User: Which surface of the target, a PqqD family protein from unclassified Euryarchaeota, does this 67-residue minibinder cover?

Target: MENEIIPIRVEIEWRHLESGNVIIFQKKKLSRIEEKIANILNAPKKVKRELDEMNSKLWLLMDGSNTLLEIVNEMENTFTEQIIPANERVVKSIGNFVNLGLVRIVKSGIVPDRDIKSIE

Starting binder: SDNMSDKEIFDFIKSLLKPENQVSKEEYDGLFYPGIIPGPKPTEEEIEAEARRLFPIVMAALAKENQ

Here is the predicted structure of the unmutated complex.
């Protein structure tokens, strides 16, 4: 039995547009001086990130109810030849989301009741 | 202290002015879909001009915090 890996989008502001695409509103990682400049200018510290059709579908599937295998299967069913090889491309896209801090990976059905050290 | 050159500060100011890197109030507060489309996007020339206007303001404010 393989591990049941569940990719889950983090709790962040996003919209599902009428076009079918997703926009994510992500806080910028700013250096100390960049933050000062943004404050001086009263500039927003978030950027919008619009996802293409494939990554929008992937984002929607990562709601905590689907394993990686289920996600790959659904992506392949939806996009067919556009996503070949589906397993490799889906895993790569999820990795990009993880690197951006937008997705976390958990093991199916075994999630601690509470965060480590947040109790202490 | 940070290691940002004048050019890097100027380029950062320009990045704050680019619409693809901003969230408008209507997009953030407007939960009615489809959202209101913002007005015309500024040209590169307009972004450059505004950054030139803002640059000395930013530099003066940063210098004040150091003194």
């Amino acid at each position: 039995m393989e591990n049941e890996i569940i990719p889950i989008r983090v709790e962040i502001e996003w919209r599902h547009l009428e076009s079918g695409n997703v926009i994510i509103f992500q806080k910028k990682k700013l250096s100390r001086i960049e933050e000062k400049i943004a404050n001086i200018l009263n500039a927003p510290k978030k950027v919008k990130r619009e996802l293409d059709e494939m990554n929008s579908k992937l984002w929607l599937l990562m709601d905590g109810s689907n394993t990686l295998l289920e996600i790959v299967n659904e992506m392949e069913n939806t996009f067919t030849e556009q996503i070949i090889p589906a397993n490799e491309r889906v895993v790569k896209s999820i990795g990009n989301f993880v690197n951006l801090g937008l997705v976390r990976i958990v093991k199916s059905g075994i999630v601690p009741d509470r965060d480590i050290k947040s109790i202490e | 202290s940070d290691n940002m050159s004048d050019k890097e500060i100027f380029d950062f100011i320009k990045s704050l002015l680019k619409p693809e890197n901003q969230v408008s109030k209507e997009e953030y507060d407007g939960l009615f879909y489809p959202g209101i489309i913002p007005g015309p996007k500024p040209t590169e020339e307009e972004i450059e001009a505004e950054a030139r206007r803002l640059f000395p303001i930013v530099m003066a404010a940063l210098a004040k915090e150091n003194q």

Advisor: Mainly a greasy helical face, including target I33, I37, I40 and L41, which the binder's two helices cover. The binder's first strand lies by target V47 and K48. The structures and outcomes here are all predictions, with no measured affinity behind them.

User: What does E26V, in that first strand, do?

Advisor: Predicted affinity increases, making this candidate the current lead. The glutamate has no lasting contact, whereas valine rests against target L51 and makes backbone hydrogen bonds with E50 and D52. The binder repositions, and its Q22 and S24 pair with the backbone of target K48. Valine's preference for strands probably helps this pairing.

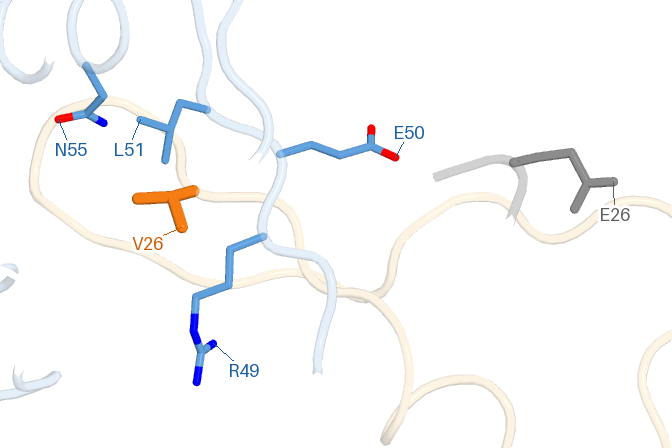
E26V near target R49, E50, L51 and N55, with the old binder overlaid on the new pose, old side chain gray, new orange and target residues blue. Here and below, any dashes link polar atoms that lie close in one sampled model; some don't hold up in repeat predictions, and the text doesn't count them.

User: And F12L, in the first helix?

Advisor: It scores far below the current lead in silico. Phenylalanine lies against target L30, E34 and I37, while the leucine candidate has no reliable pose. The smaller side chain may underfill this patch.

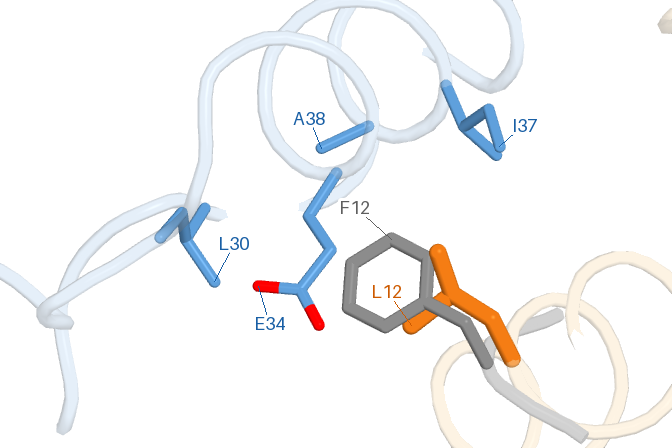
F12L with target L30, E34, I37 and A38.

User: How about V58W, in the second helix?

Advisor: The modelled interaction gets much weaker. Valine fits against target I37 and L41, but with tryptophan the binder cannot be placed with confidence. The large ring plausibly crowds the meeting helices.

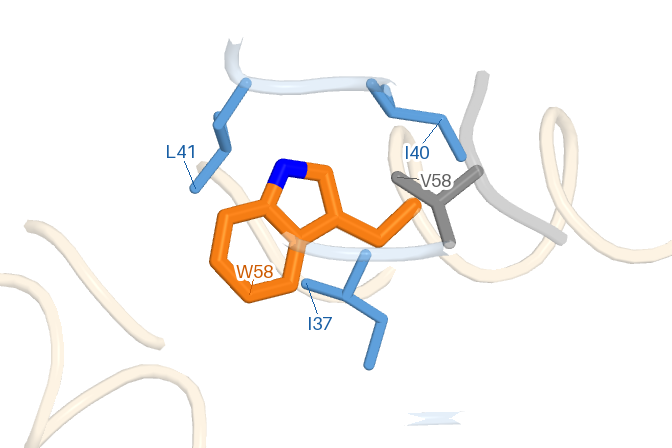
V58W with target I37, I40 and L41.

User: What about Y28F, in the loop after the first strand?

Advisor: It outperforms the current lead in silico and replaces it. Tyrosine touches target M54, I83 and R89 and hydrogen-bonds to the V90 backbone. Phenylalanine gives up that bond but keeps those neighbours and the backbone bond to D52, adding contact with N55, L58, M75, V90 and S93. Without the hydroxyl, the ring seems to settle better into a largely hydrophobic pocket.

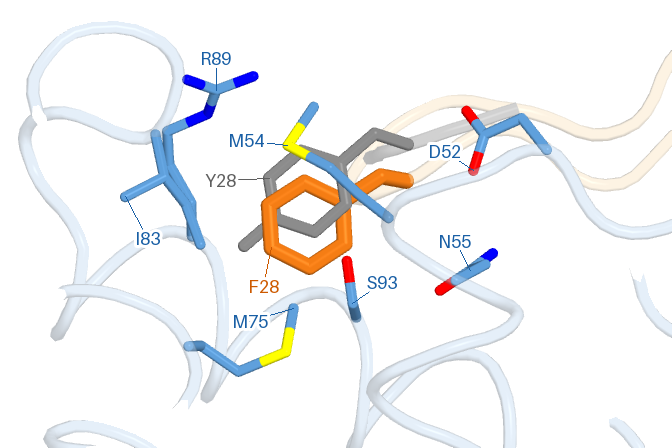
Y28F with target D52, M54, N55, M75, I83, R89 and S93.

User: Does E65D, in the second helix, change anything?

Advisor: Predicted affinity stays about level, so the current lead stands. Glutamate only grazes target K36 and I40, and the shorter aspartate grazes K36. Neither seems to contribute much.

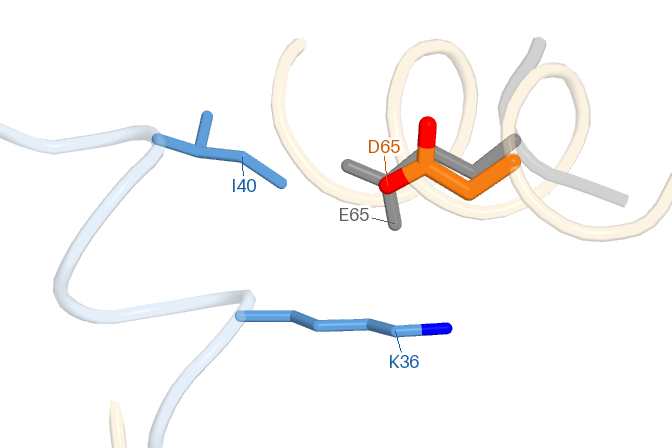
E65D with target K36 and I40.

User: What happens with the loop edit D29P?

Advisor: The modelled interaction gets weaker. Aspartate forms a salt bridge with target R89 and backbone hydrogen bonds to K92 and S93. Proline still touches K92 and S93 and has a backbone bond to R89, but it carries no charge. Binder E27 also ends up near target D52, another acid. The lost bridge and that repulsion could both count.

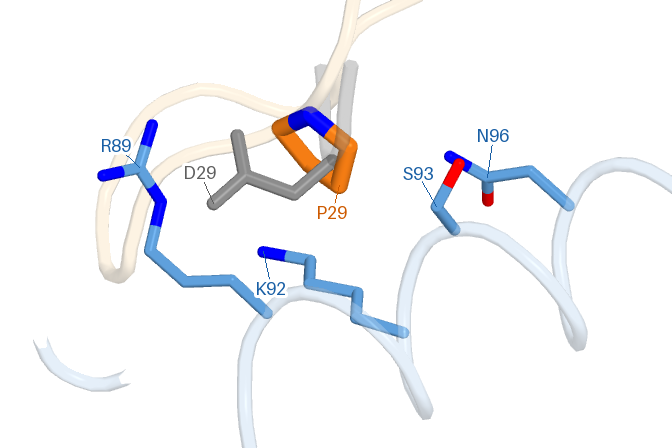
D29P with target R89, K92, S93 and N96.

User: And V26E, restoring the glutamate?

Advisor: Predicted affinity decreases sharply. Valine touches target R49 and L51 and makes backbone bonds with E50, D52 and N55; glutamate holds none of these steadily. The binder moves, and its Q22 unpairs from target K48. Even with F28 present, the strand pairing appears to depend on this position.

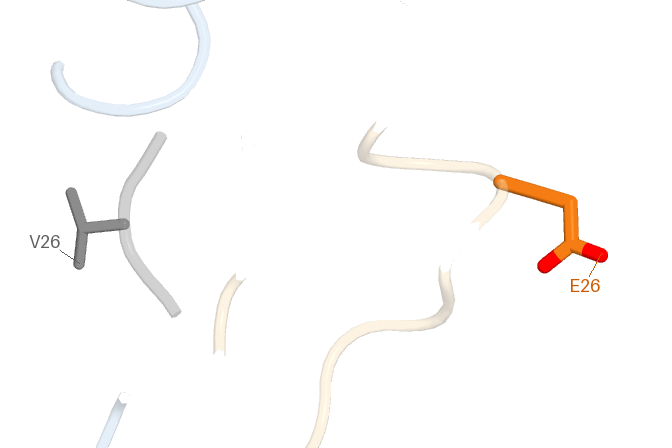
V26E, with the old binder overlaid on the new pose and no target residue near enough to draw.

User: How does Q22R, just before the strand, fare?

Advisor: It underperforms in silico. Both residues pair with the backbone of target K48, but arginine trades glutamine's hydrogen bond to K28 for contact with P44. A positive charge probably suits this lysine-rich area less than a neutral amide does.

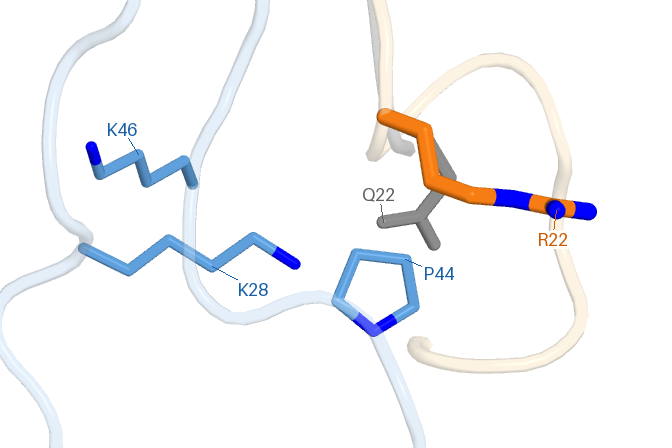
Q22R with target K28, P44 and K46.

User: What about F12M?

Advisor: The modelled interaction gets far weaker. Methionine keeps target E34 and I37 but touches I33 in place of L30. Binder M4 and I9 lose their contacts with target E34 and I37 respectively, though binder L16 gains I37 and A38. Taken with leucine, this suggests that the patch needs a broad, rigid ring as well as hydrophobicity.

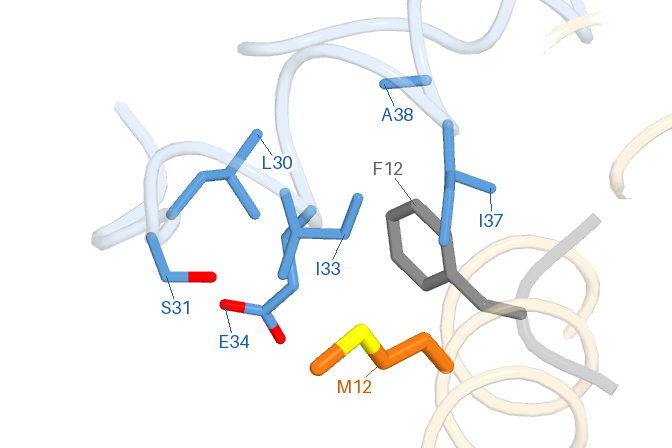
F12M with target L30, S31, I33, E34, I37 and A38.

User: And V26Y?

Advisor: This candidate scores below the current lead in the prediction. Tyrosine keeps target R49, L51 and the pairing with E50 and D52, and it reaches L100. However, the backbone bond to N55 goes, and binder F28 loses target L58. Compact valine may seat the strand better than either a bulky ring or an acid.

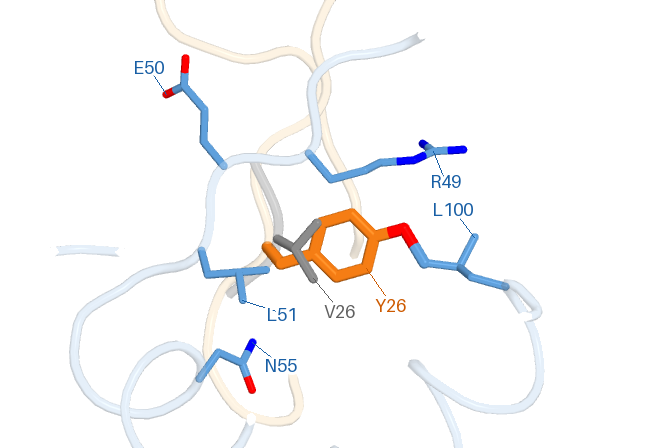
V26Y with target R49, E50, L51, N55 and L100.

User: What does S24I do in the same strand?

Advisor: Predicted affinity decreases. Backbone pairing with target K48 and E50 survives, but isoleucine exchanges serine's hydrogen bond to R49 for contact with V47. Binder F28 also loses target L58. The added hydrophobic contact apparently does not repay the polar one.

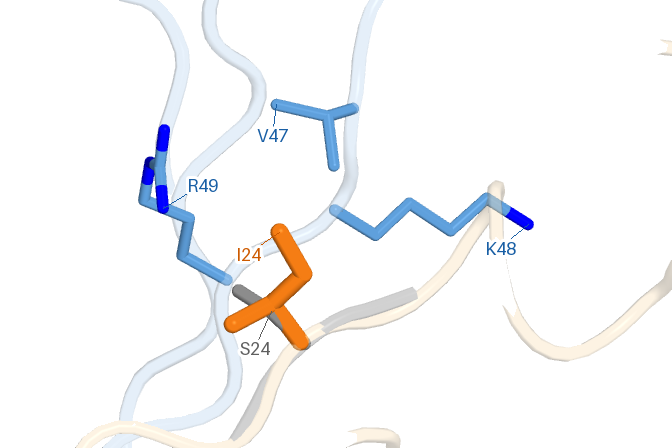
S24I with target V47, K48 and R49.

User: And next door, K25R?

Advisor: The modelled interaction is essentially unchanged, and the edit is not kept. Either basic residue merely brushes target E50. Binder F28 loses target L58 here too, so that loss alone probably does not explain the other declines.

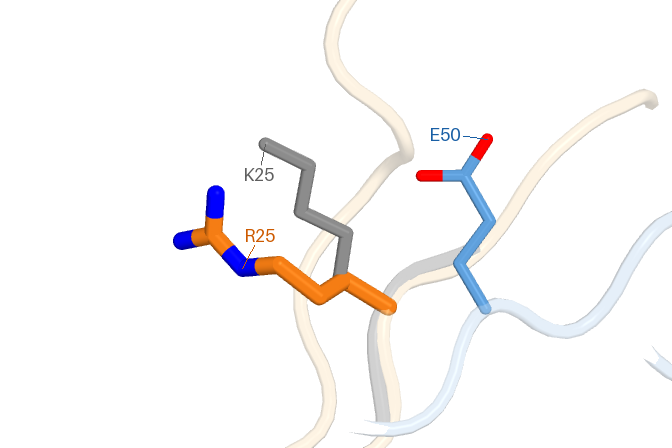
K25R with target E50.

User: How about D2F, near the binder's N-terminus?

Advisor: It scores about even with the current lead in silico. Aspartate lies against target R32, while phenylalanine finds no consistent partner, suggesting that the R32 contact is dispensable.

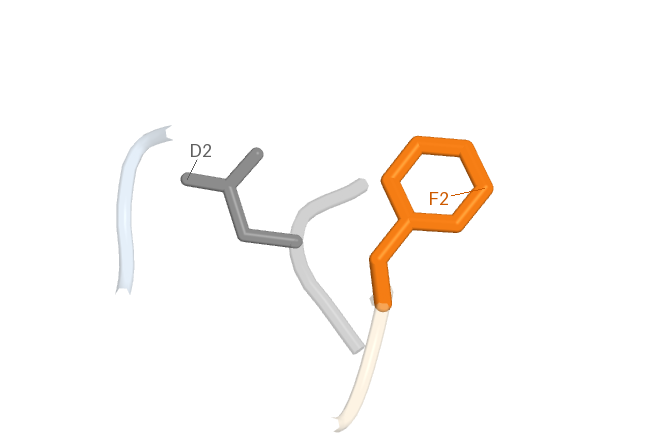
D2F, with the old binder overlaid on the new pose and no target residue within drawing range.

User: And D2W?

Advisor: Predicted affinity hardly moves. Tryptophan gives up target R32 and only skims I33. Neither aromatic seems to find a pocket, so aspartate stays.

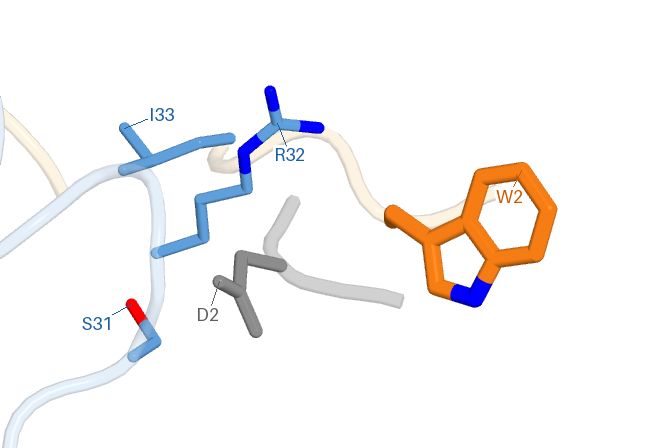
D2W with target S31, R32 and I33.

User: What comes of F32I, in the second strand?

Advisor: The modelled interaction gets stronger, and this candidate becomes the current lead. Phenylalanine touches target N96 and L100; isoleucine touches just L100. The contacts do not explain the gain, though a beta-branched residue may suit the strand.

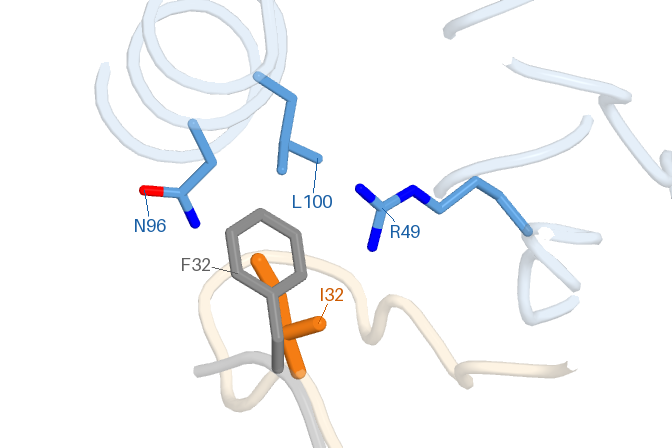
F32I with target R49, N96 and L100.

User: What about E65S?

Advisor: In silico it ties roughly with the current lead, which stays. Serine, like glutamate, makes only glancing contact with target K36, so the charge here appears unimportant.

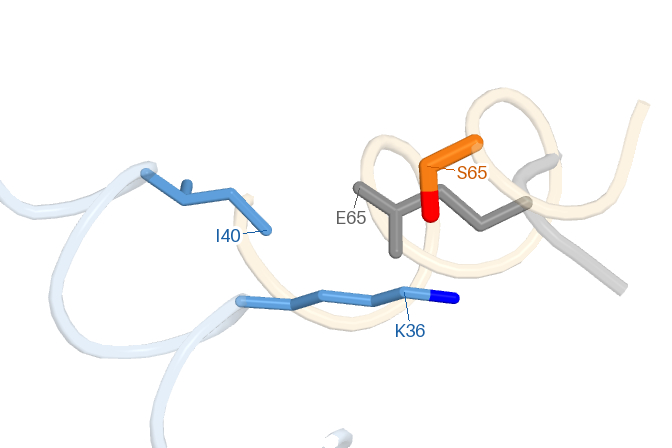
E65S with target K36 and I40.

User: How does S24R fare?

Advisor: It underperforms in the prediction. Like isoleucine, arginine keeps the backbone pairing and touches target V47 but loses the hydrogen bond to R49. Binder V26 gains a backbone bond with target D52, while binder F28 loses target L58. Two such different replacements faring alike points to the value of serine's small size and hydroxyl.

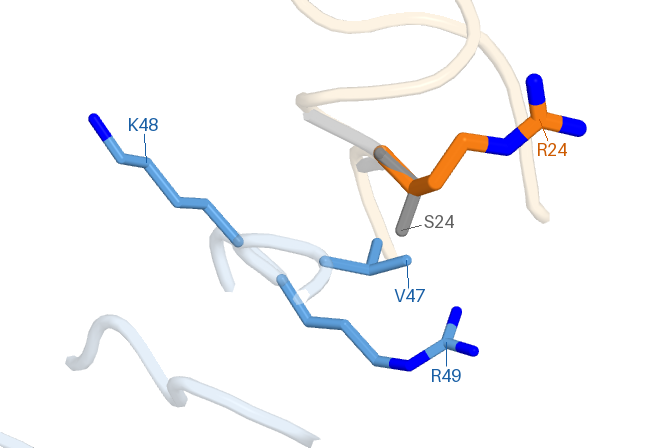
S24R with target V47, K48 and R49.

User: And L16W, in the first helix?

Advisor: Predicted affinity decreases. Leucine touches target A43, and tryptophan adds P44, but binder L62 loses target I33. The extra bulk may nudge the helices out of their fit.

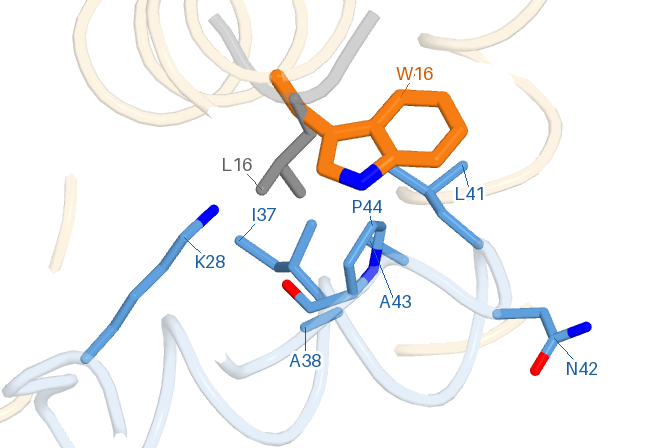
L16W with target K28, I37, A38, L41, N42, A43 and P44.

User: Which candidate is best overall?

Advisor: The one carrying E26V, Y28F and F32I. It scores far above the starting binder in silico, with a confidently predicted interface.

Final binder: SDNMSDKEIFDFIKSLLKPENQVSKVEFDGLIYPGIIPGPKPTEEEIEAEARRLFPIVMAALAKENQ

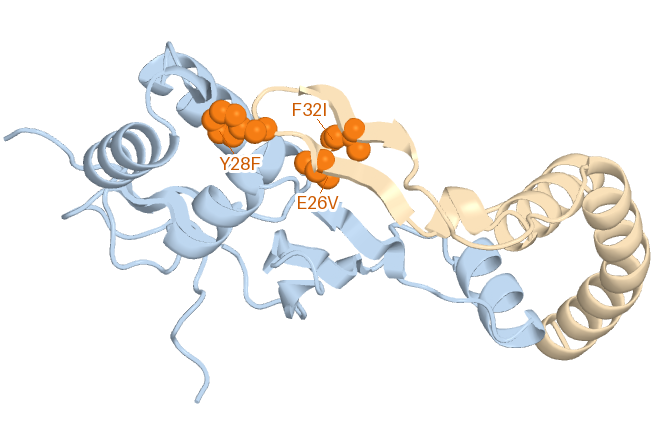
The whole final complex, with the target pale blue, the binder pale orange and side chains that differ from the start as orange spheres.

User: So what does this target want from a binder?

Advisor: The predictions favor a strand that pairs with the target backbone at K48 and E50. Along that stretch, the binder does best with neutral Q22 bonding to target K28, small polar S24 bonding to target R49, and compact, hydrophobic V26 against target L51. Beyond it, they favor binder F28 in the pocket around target M54, M75 and I83, acidic D29 beside target R89 and K92, and I32 against target L100.

On the target's helical face, the predictions favor an aromatic ring at binder position 12 and modest aliphatic side chains at 16 and 58. Binder positions 2, 25 and 65 tolerate the edits tried. The edits to avoid, by these predictions, are leucine or methionine at 12, tryptophan at 16 or 58, arginine at 22, larger residues at 24, glutamate or tyrosine at 26, and proline at 29.